Side-chain substitutions in a nanobody directed at a Brevibacillus SCP-2 protein

The target was an SCP-2 sterol transfer family protein from Brevibacillus.

Target sequence: MVVTIADSVRAFQQRLAAKTFLRTLTKGWERRIGLYIEDRDTGLMLSFSSDGCTLGEWPQEVQSDLLLSGRERDLVRLFSGDELSYLHARQSIRQTGALRDQLKLDALLRLTSLAGGGEAERPSPAVRDIS

Starting nanobody, numbered sequentially along the chain: EVQLVESGGGVVQPGGSLRLSCAASGSISSFREIAWYRQAPGKQRELVALILPGNLIHSADSVKGRFTISRVNAKDTVYLQMNSLRPEDTALYYCYMSRRESGRIVEYWGQGTLVTVSS

A model of the two together, with the target as the first chain:
Amino acid sequence: MVVTIADSVRAFQQRLAAKTFLRTLTKGWERRIGLYIEDRDTGLMLSFSSDGCTLGEWPQEVQSDLLLSGRERDLVRLFSGDELSYLHARQSIRQTGALRDQLKLDALLRLTSLAGGGEAERPSPAVRDIS
Amino acid sequence: EVQLVESGGGVVQPGGSLRLSCAASGSISSFREIAWYRQAPGKQRELVALILPGNLIHSADSVKGRFTISRVNAKDTVYLQMNSLRPEDTALYYCYMSRRESGRIVEYWGQGTLVTVSS
């Protein structure tokens, strides 16, 4: 089974919800993060609010607050919860938008990592699959 | 080869509006990125607004909610509607388009149109 961006973001959503102290970082932070998938020429919108985040289609002409552009594989890795995968993917992803928003997203992605600051990462689910 | 010509700049009071136009000498339907950039005196050129394939739009935080980028492919023209103008919006505004040609990214820039926001 190929891990999709939706699968990876769902896992991230679950990790974010499990760490209730991170709600102070999302409190009052309402942002639309555009995820542009360069190898498919399509986009998704990750919307943050005080209660966490949701992923959906990017409505035409709705402006994003922060744009993350890259290949699908790198966007999947960005939300994987593995710190080394995140750092590698981040080098391949172009970020456009206010630095303050970039830093907050980075904090949310790193503080929800699976290994809790140095524990050996378990492999991401990567199984043979359909599309 | 495509040429881009901006127009619509001028002097306007704070709170005012302007609409910039960028006319292309050829079809714009093949461009992957279409954008407006600006450069204020003493500052680096910065992205103002961007259209990606599928009409996906991003705007710089400093202009979000005030500026709107749009395109009309039938006219080979790109627009920037600027509302609620502030003195810090004073800059030379450039039209930008890019696409892949012969295996590489080719960028096209206009010459710029000046916007001055002052009392």

All structures and binding effects described here were computed, and none is an experimental measurement.

The first mutant of the nanobody, G54->V + L56->G + S59->H in CDR2, was predicted to bind worse than the starting design. Binder L56 had rested against target Y36 and W58, whereas glycine only grazed target W58 and V62. V54 gained packing on target T42 and W58, and H59 kept the hydrogen bond to target Q63. Loss of the leucine was a plausible cause, although the substitutions were not separated.

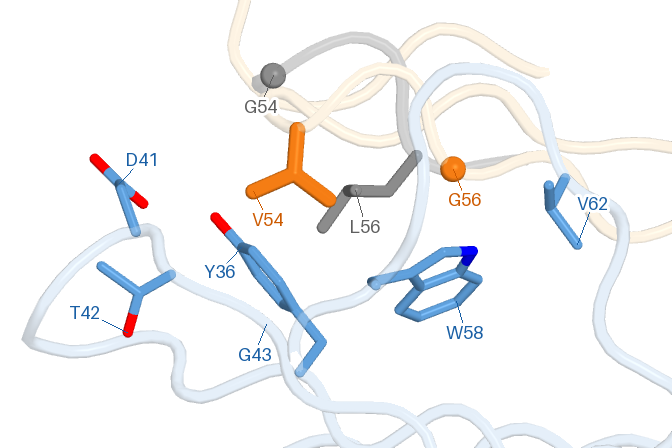
G54->V and L56->G near target Y36, T42 and W58, with old side chains in gray, new ones in orange and target residues in blue. Only one of the repeated predictions is pictured each time, with dashes for its possible hydrogen bonds; some don't hold up in repeat predictions, and the text doesn't count them.

With I57->L, also in CDR2, predicted binding was essentially unchanged. Both isomers lay against target E61 and Q63 and formed a main-chain hydrogen bond with target S64. The starting design remained the current lead.

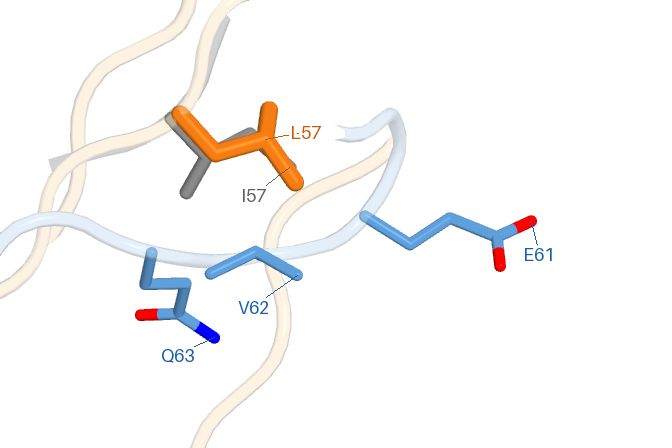
I57->L beside target E61, V62 and Q63.

The CDR2 combination P53->S + N55->D + S59->T reduced predicted binding. The binder lost the proline's packing on target Y36 and D41, the backbone hydrogen bond from position 55 to target E61, and the bonds from S59 and F67 to target Q63. Placing an aspartate near that glutamate may have added repulsion.

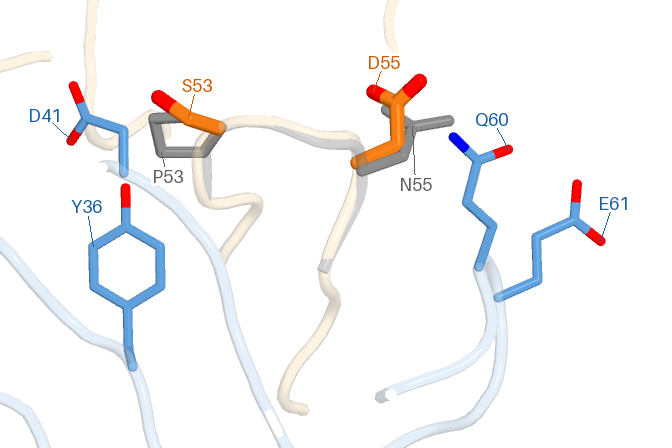
P53->S and N55->D with target Y36, D41, Q60 and E61.

For L56->D + I57->T + S59->N, the predicted effect was strongly negative. The mutant could not be placed reliably on the target, so its contacts were unknown. A likely difficulty was the aspartate, a charged group that is costly to bury where leucine had covered target Y36 and W58.

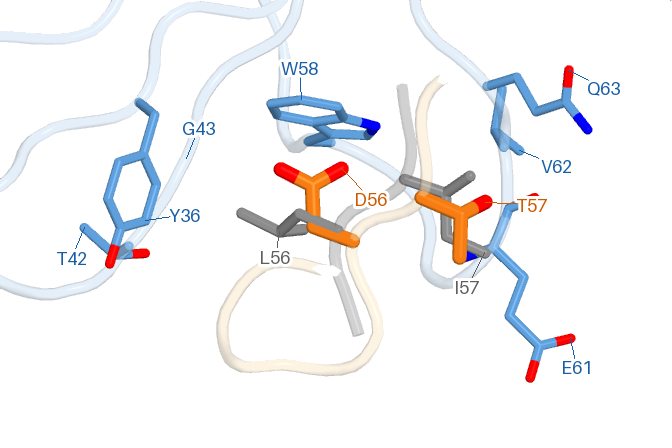
L56->D and I57->T overlaid on the earlier design's pose, near target Y36, W58, E61 and Q63.

P53->Q alone made no appreciable difference to predicted binding and was not kept. Glutamine still leaned on target D41 but no longer on Y36, while binder L50 gained contact with target L67. Proline therefore appeared dispensable here.

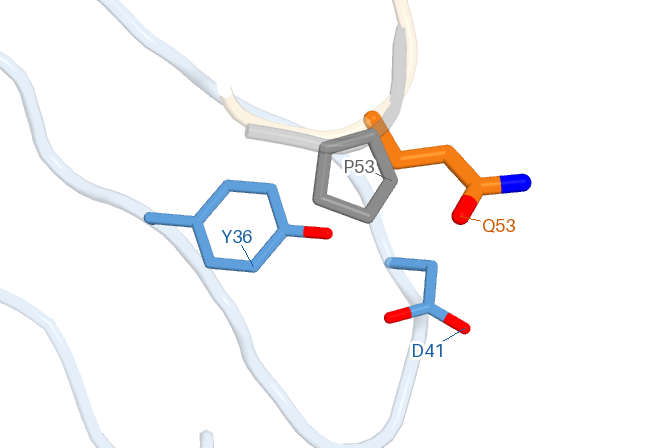
P53->Q next to target Y36 and D41.

The CDR1 substitution E33->Y was predicted to stabilize the complex, and this mutant became the current lead. Glutamate had formed a salt bridge with target R94. Tyrosine instead packed against target E38, S69 and R94 and hydrogen-bonded to E38 and S69, while binder R32 settled against target Y36 and E38. The gain could have reflected these contacts or the removal of a negative charge near target E38.

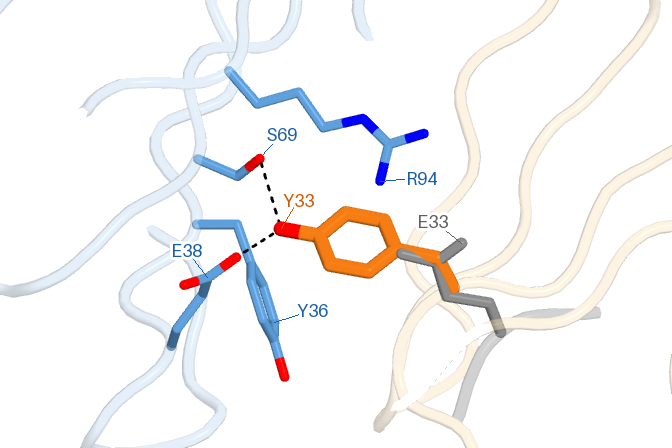
E33->Y among target Y36, E38, S69 and R94.

The mutant Y33->E + L56->R + R100->M was predicted to bind far worse than the current lead, and no dependable binding geometry emerged. It reversed the preceding gain and put a charge where binder L56 had met the target's aromatic rings, either of which might have contributed. Binder R100, in CDR3, had made no consistent contact with the target.

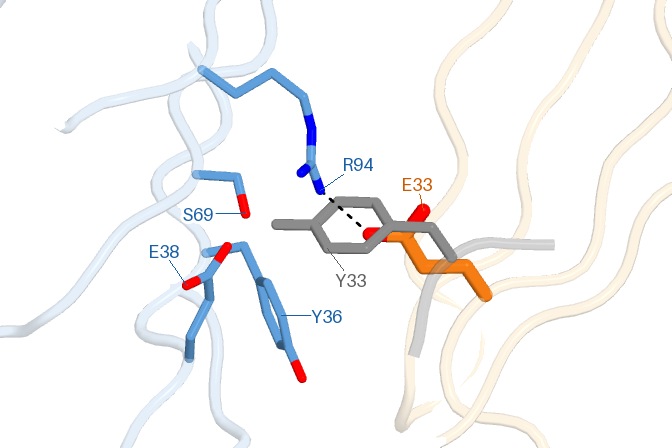
Y33->E with target Y36, E38, S69 and R94.

S98->R in CDR3 sharply reduced predicted binding. The serine had no persistent contact with the target and the mutant's placement was uncertain, so the contacts did not explain the result. A bulky cation may have disturbed the binder's own loops or been repelled by target R94.

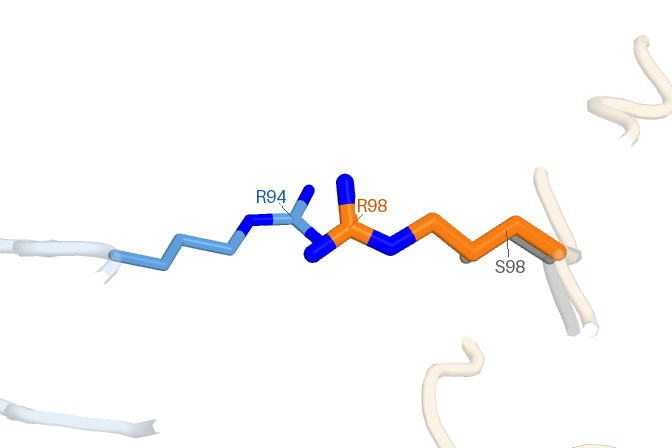
S98->R superimposed on the earlier design's pose, with target R94.

L56->W in CDR2 improved predicted binding and was carried forward together with Y33. Where leucine had packed only against target Y36 and W58, tryptophan also reached target D41, T42 and G43 and hydrogen-bonded to the backbone of target W58. The indole seemed well suited to this patch, offering both a broad nonpolar face and a hydrogen-bond donor.

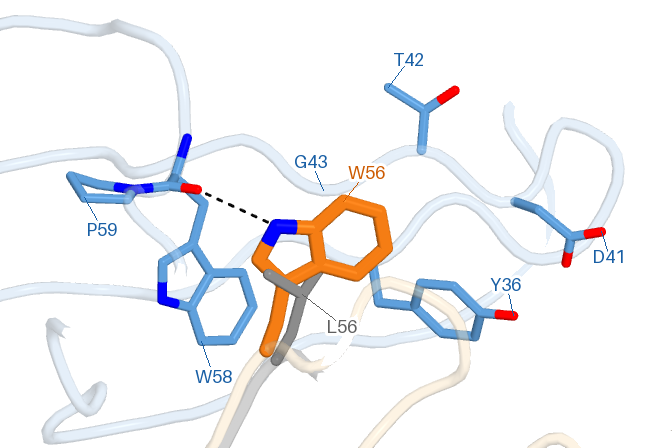
L56->W amid target Y36, D41, T42, G43 and W58.

The predicted effect of I57->L + S59->V + I105->T was positive, and all three substitutions entered the current lead. L57 retained the contacts with target Q63 and S64, and added packing on target E61 and backbone hydrogen bonding to V62 and S64. V59 exchanged the serine's hydrogen bond to target Q63 for packing on the same residue. Position 105 in CDR3 had no lasting contact either way. Because I57->L had earlier been neutral alone, the gain may have depended on the accompanying substitutions or on the new background.

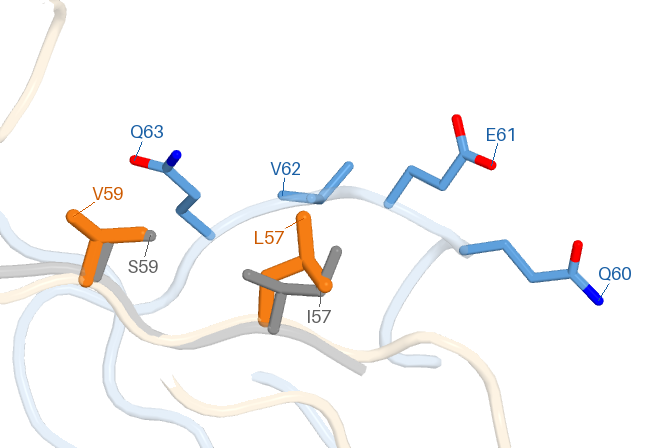
I57->L and S59->V along target Q60, E61, V62 and Q63.

R32->Y + Y33->K + L57->R was predicted to destabilize the complex severely, leaving no trustworthy model of the interface. Binder R32 had formed a salt bridge with target D41, which tyrosine cannot reproduce, and a hydrogen bond to the backbone of target E38. Charges also replaced the packed side chains at binder positions 33 and 57, so the loss could not be assigned to one site.

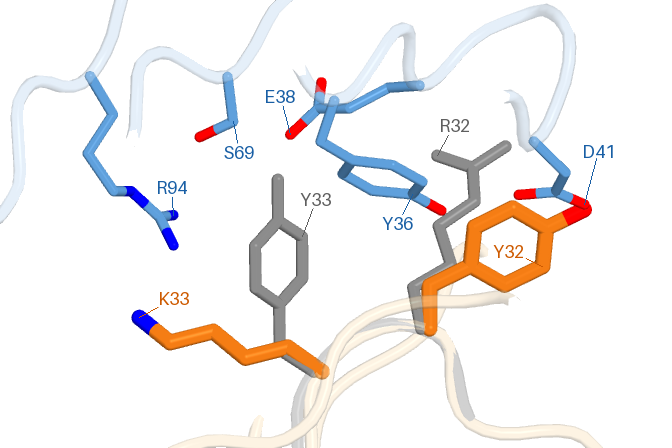
R32->Y and Y33->K overlaid on the earlier design's pose, near target Y36, E38, D41 and R94.

Predicted binding was greatly reduced by Y33->F + L52->E + L57->Y, and the binder's orientation could not be established. Binder L52 had sat against target Y36, W58 and L67, a hydrophobic cluster that would presumably disfavor glutamate. Phenylalanine also lacked the hydroxyl of binder Y33, and tyrosine added bulk at position 57, but neither change was tested alone.

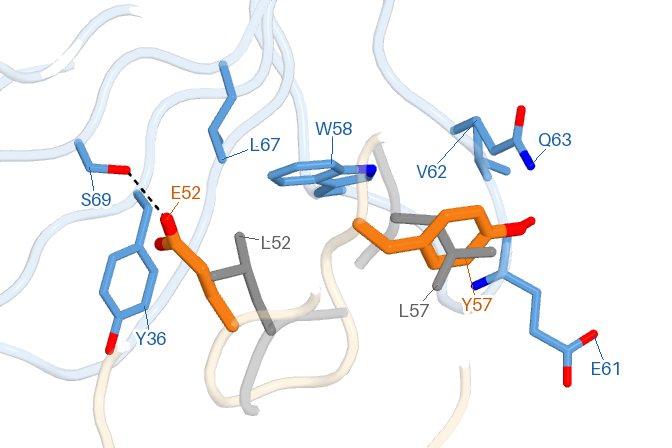
L52->E and L57->Y with target Y36, W58, E61, Q63 and L67.

On its own, W56->T had a large negative predicted effect, and the complex could not be modelled with confidence. A small, polar threonine probably could not cover the surface that tryptophan had spanned, from target Y36 across D41, T42 and G43 to W58. This single substitution showed how heavily the predicted interface depended on binder position 56.

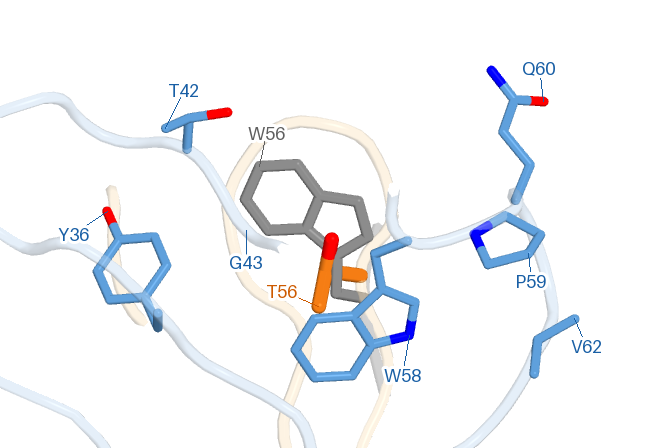
W56->T near target Y36, T42, G43 and W58.

L57->T left predicted binding about the same and was not adopted. Threonine gave up the packing on target E61 and Q63 and the bond to V62, but preserved the main-chain pairing with target S64. Nearby, binder N55 lost its backbone bond to target E61 as G54 gained one to target Q60. The backbone at position 57 thus seemed to matter more than side-chain packing.

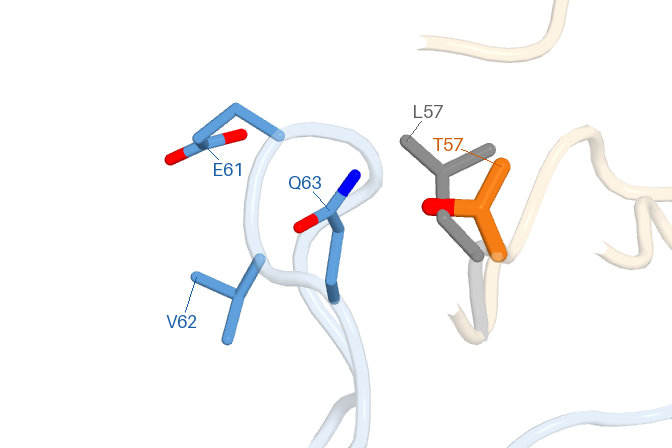
L57->T beside target E61, V62 and Q63.

The CDR1 mutant R32->K was predicted to bind about as well as the current lead, which kept its arginine. Lysine maintained the salt bridge with target D41 and the hydrogen bond to the backbone of target E38, and also lay against target Y36. Either cation apparently suited this acidic region.

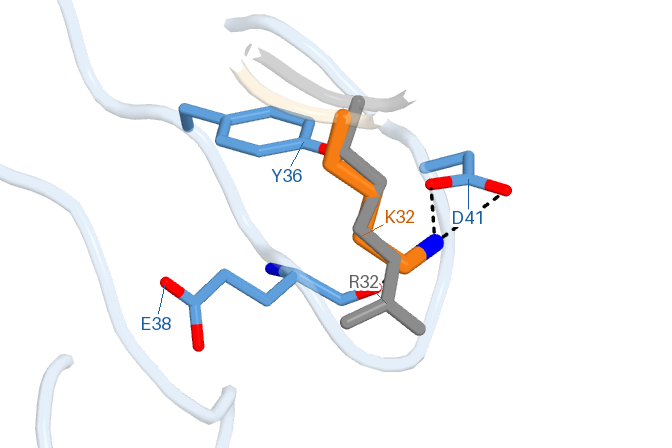
R32->K with target Y36, E38 and D41.

Introduced singly, Y33->K reduced predicted binding. Tyrosine had packed against target Y36, E38 and S69 and hydrogen-bonded to E38 and S69, whereas lysine found no stable partner. Binder L50 gained contact with target L67. An unpaired positive charge near target R94 may have been unfavorable.

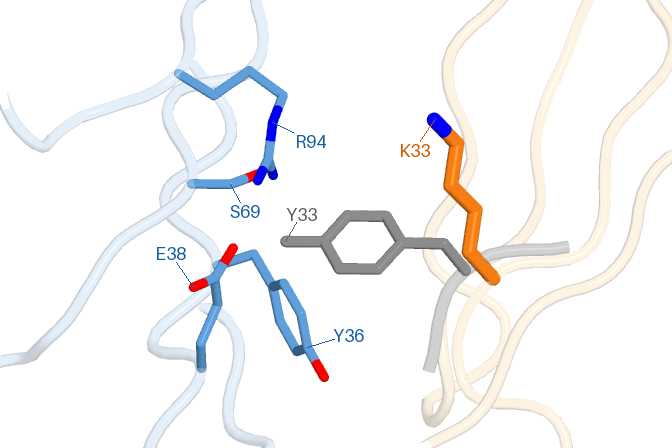
Y33->K near target Y36, E38, S69 and R94.

The predicted effect of L50->M in CDR2 was neutral, and leucine was retained. It had only brushed target L67, and methionine was similarly peripheral to target L67 and R94. A new hydrogen bond from binder Y37 to target R94 brought no evident advantage.

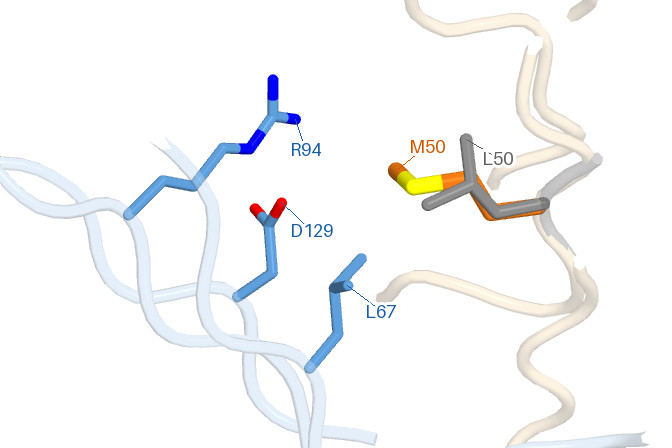
L50->M with target L67, R94 and D129.

With Y33->P, predicted binding was roughly unchanged, and the current lead stood. Like lysine, proline lost the tyrosine's contacts while binder L50 came to rest on target L67, so these contacts did not explain why the two fared differently. Since tyrosine and proline were comparable, and glutamate and lysine both fell below tyrosine, absence of charge at position 33 may have mattered more than the aromatic ring.

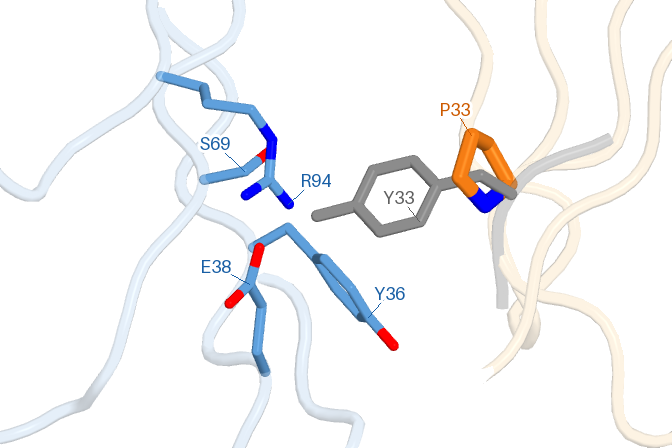
Y33->P among target Y36, E38, S69 and R94.

The best design overall carried E33->Y + L56->W + I57->L + S59->V + I105->T. It was predicted to bind far better than the starting nanobody, and its interface was modelled with confidence.

Final nanobody sequence: EVQLVESGGGVVQPGGSLRLSCAASGSISSFRYIAWYRQAPGKQRELVALILPGNWLHVADSVKGRFTISRVNAKDTVYLQMNSLRPEDTALYYCYMSRRESGRTVEYWGQGTLVTVSS

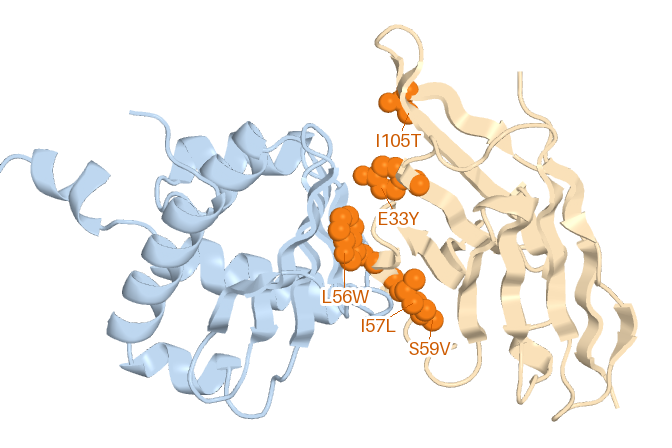
The whole final complex, with the target in pale blue, the binder in pale orange and side chains that differ from the start as orange spheres.

Taken together, the predictions favored a binder whose CDR2 covered target Y36, W58 and L67 with hydrophobic side chains, with tryptophan at position 56 supported by leucine at 52. Binder positions 55, 57 and 58 hydrogen-bonded to the backbone of the target loop from E61 to S64. Position 57 accepted isoleucine, leucine or threonine, while valine at 59 was favored only as part of a combination. In CDR1, the predictions supported arginine or lysine at 32, facing target D41, and an uncharged residue at 33. Binder H58 and K64 both engaged target D65, but neither was varied.

The predictions most clearly disfavored threonine at binder position 56, arginine at 98 and a charge of either sign at 33. Glycine or a charged residue at 56, glutamate at 52, and arginine or tyrosine at 57 also appeared best avoided, although that evidence came only from mutants with several substitutions.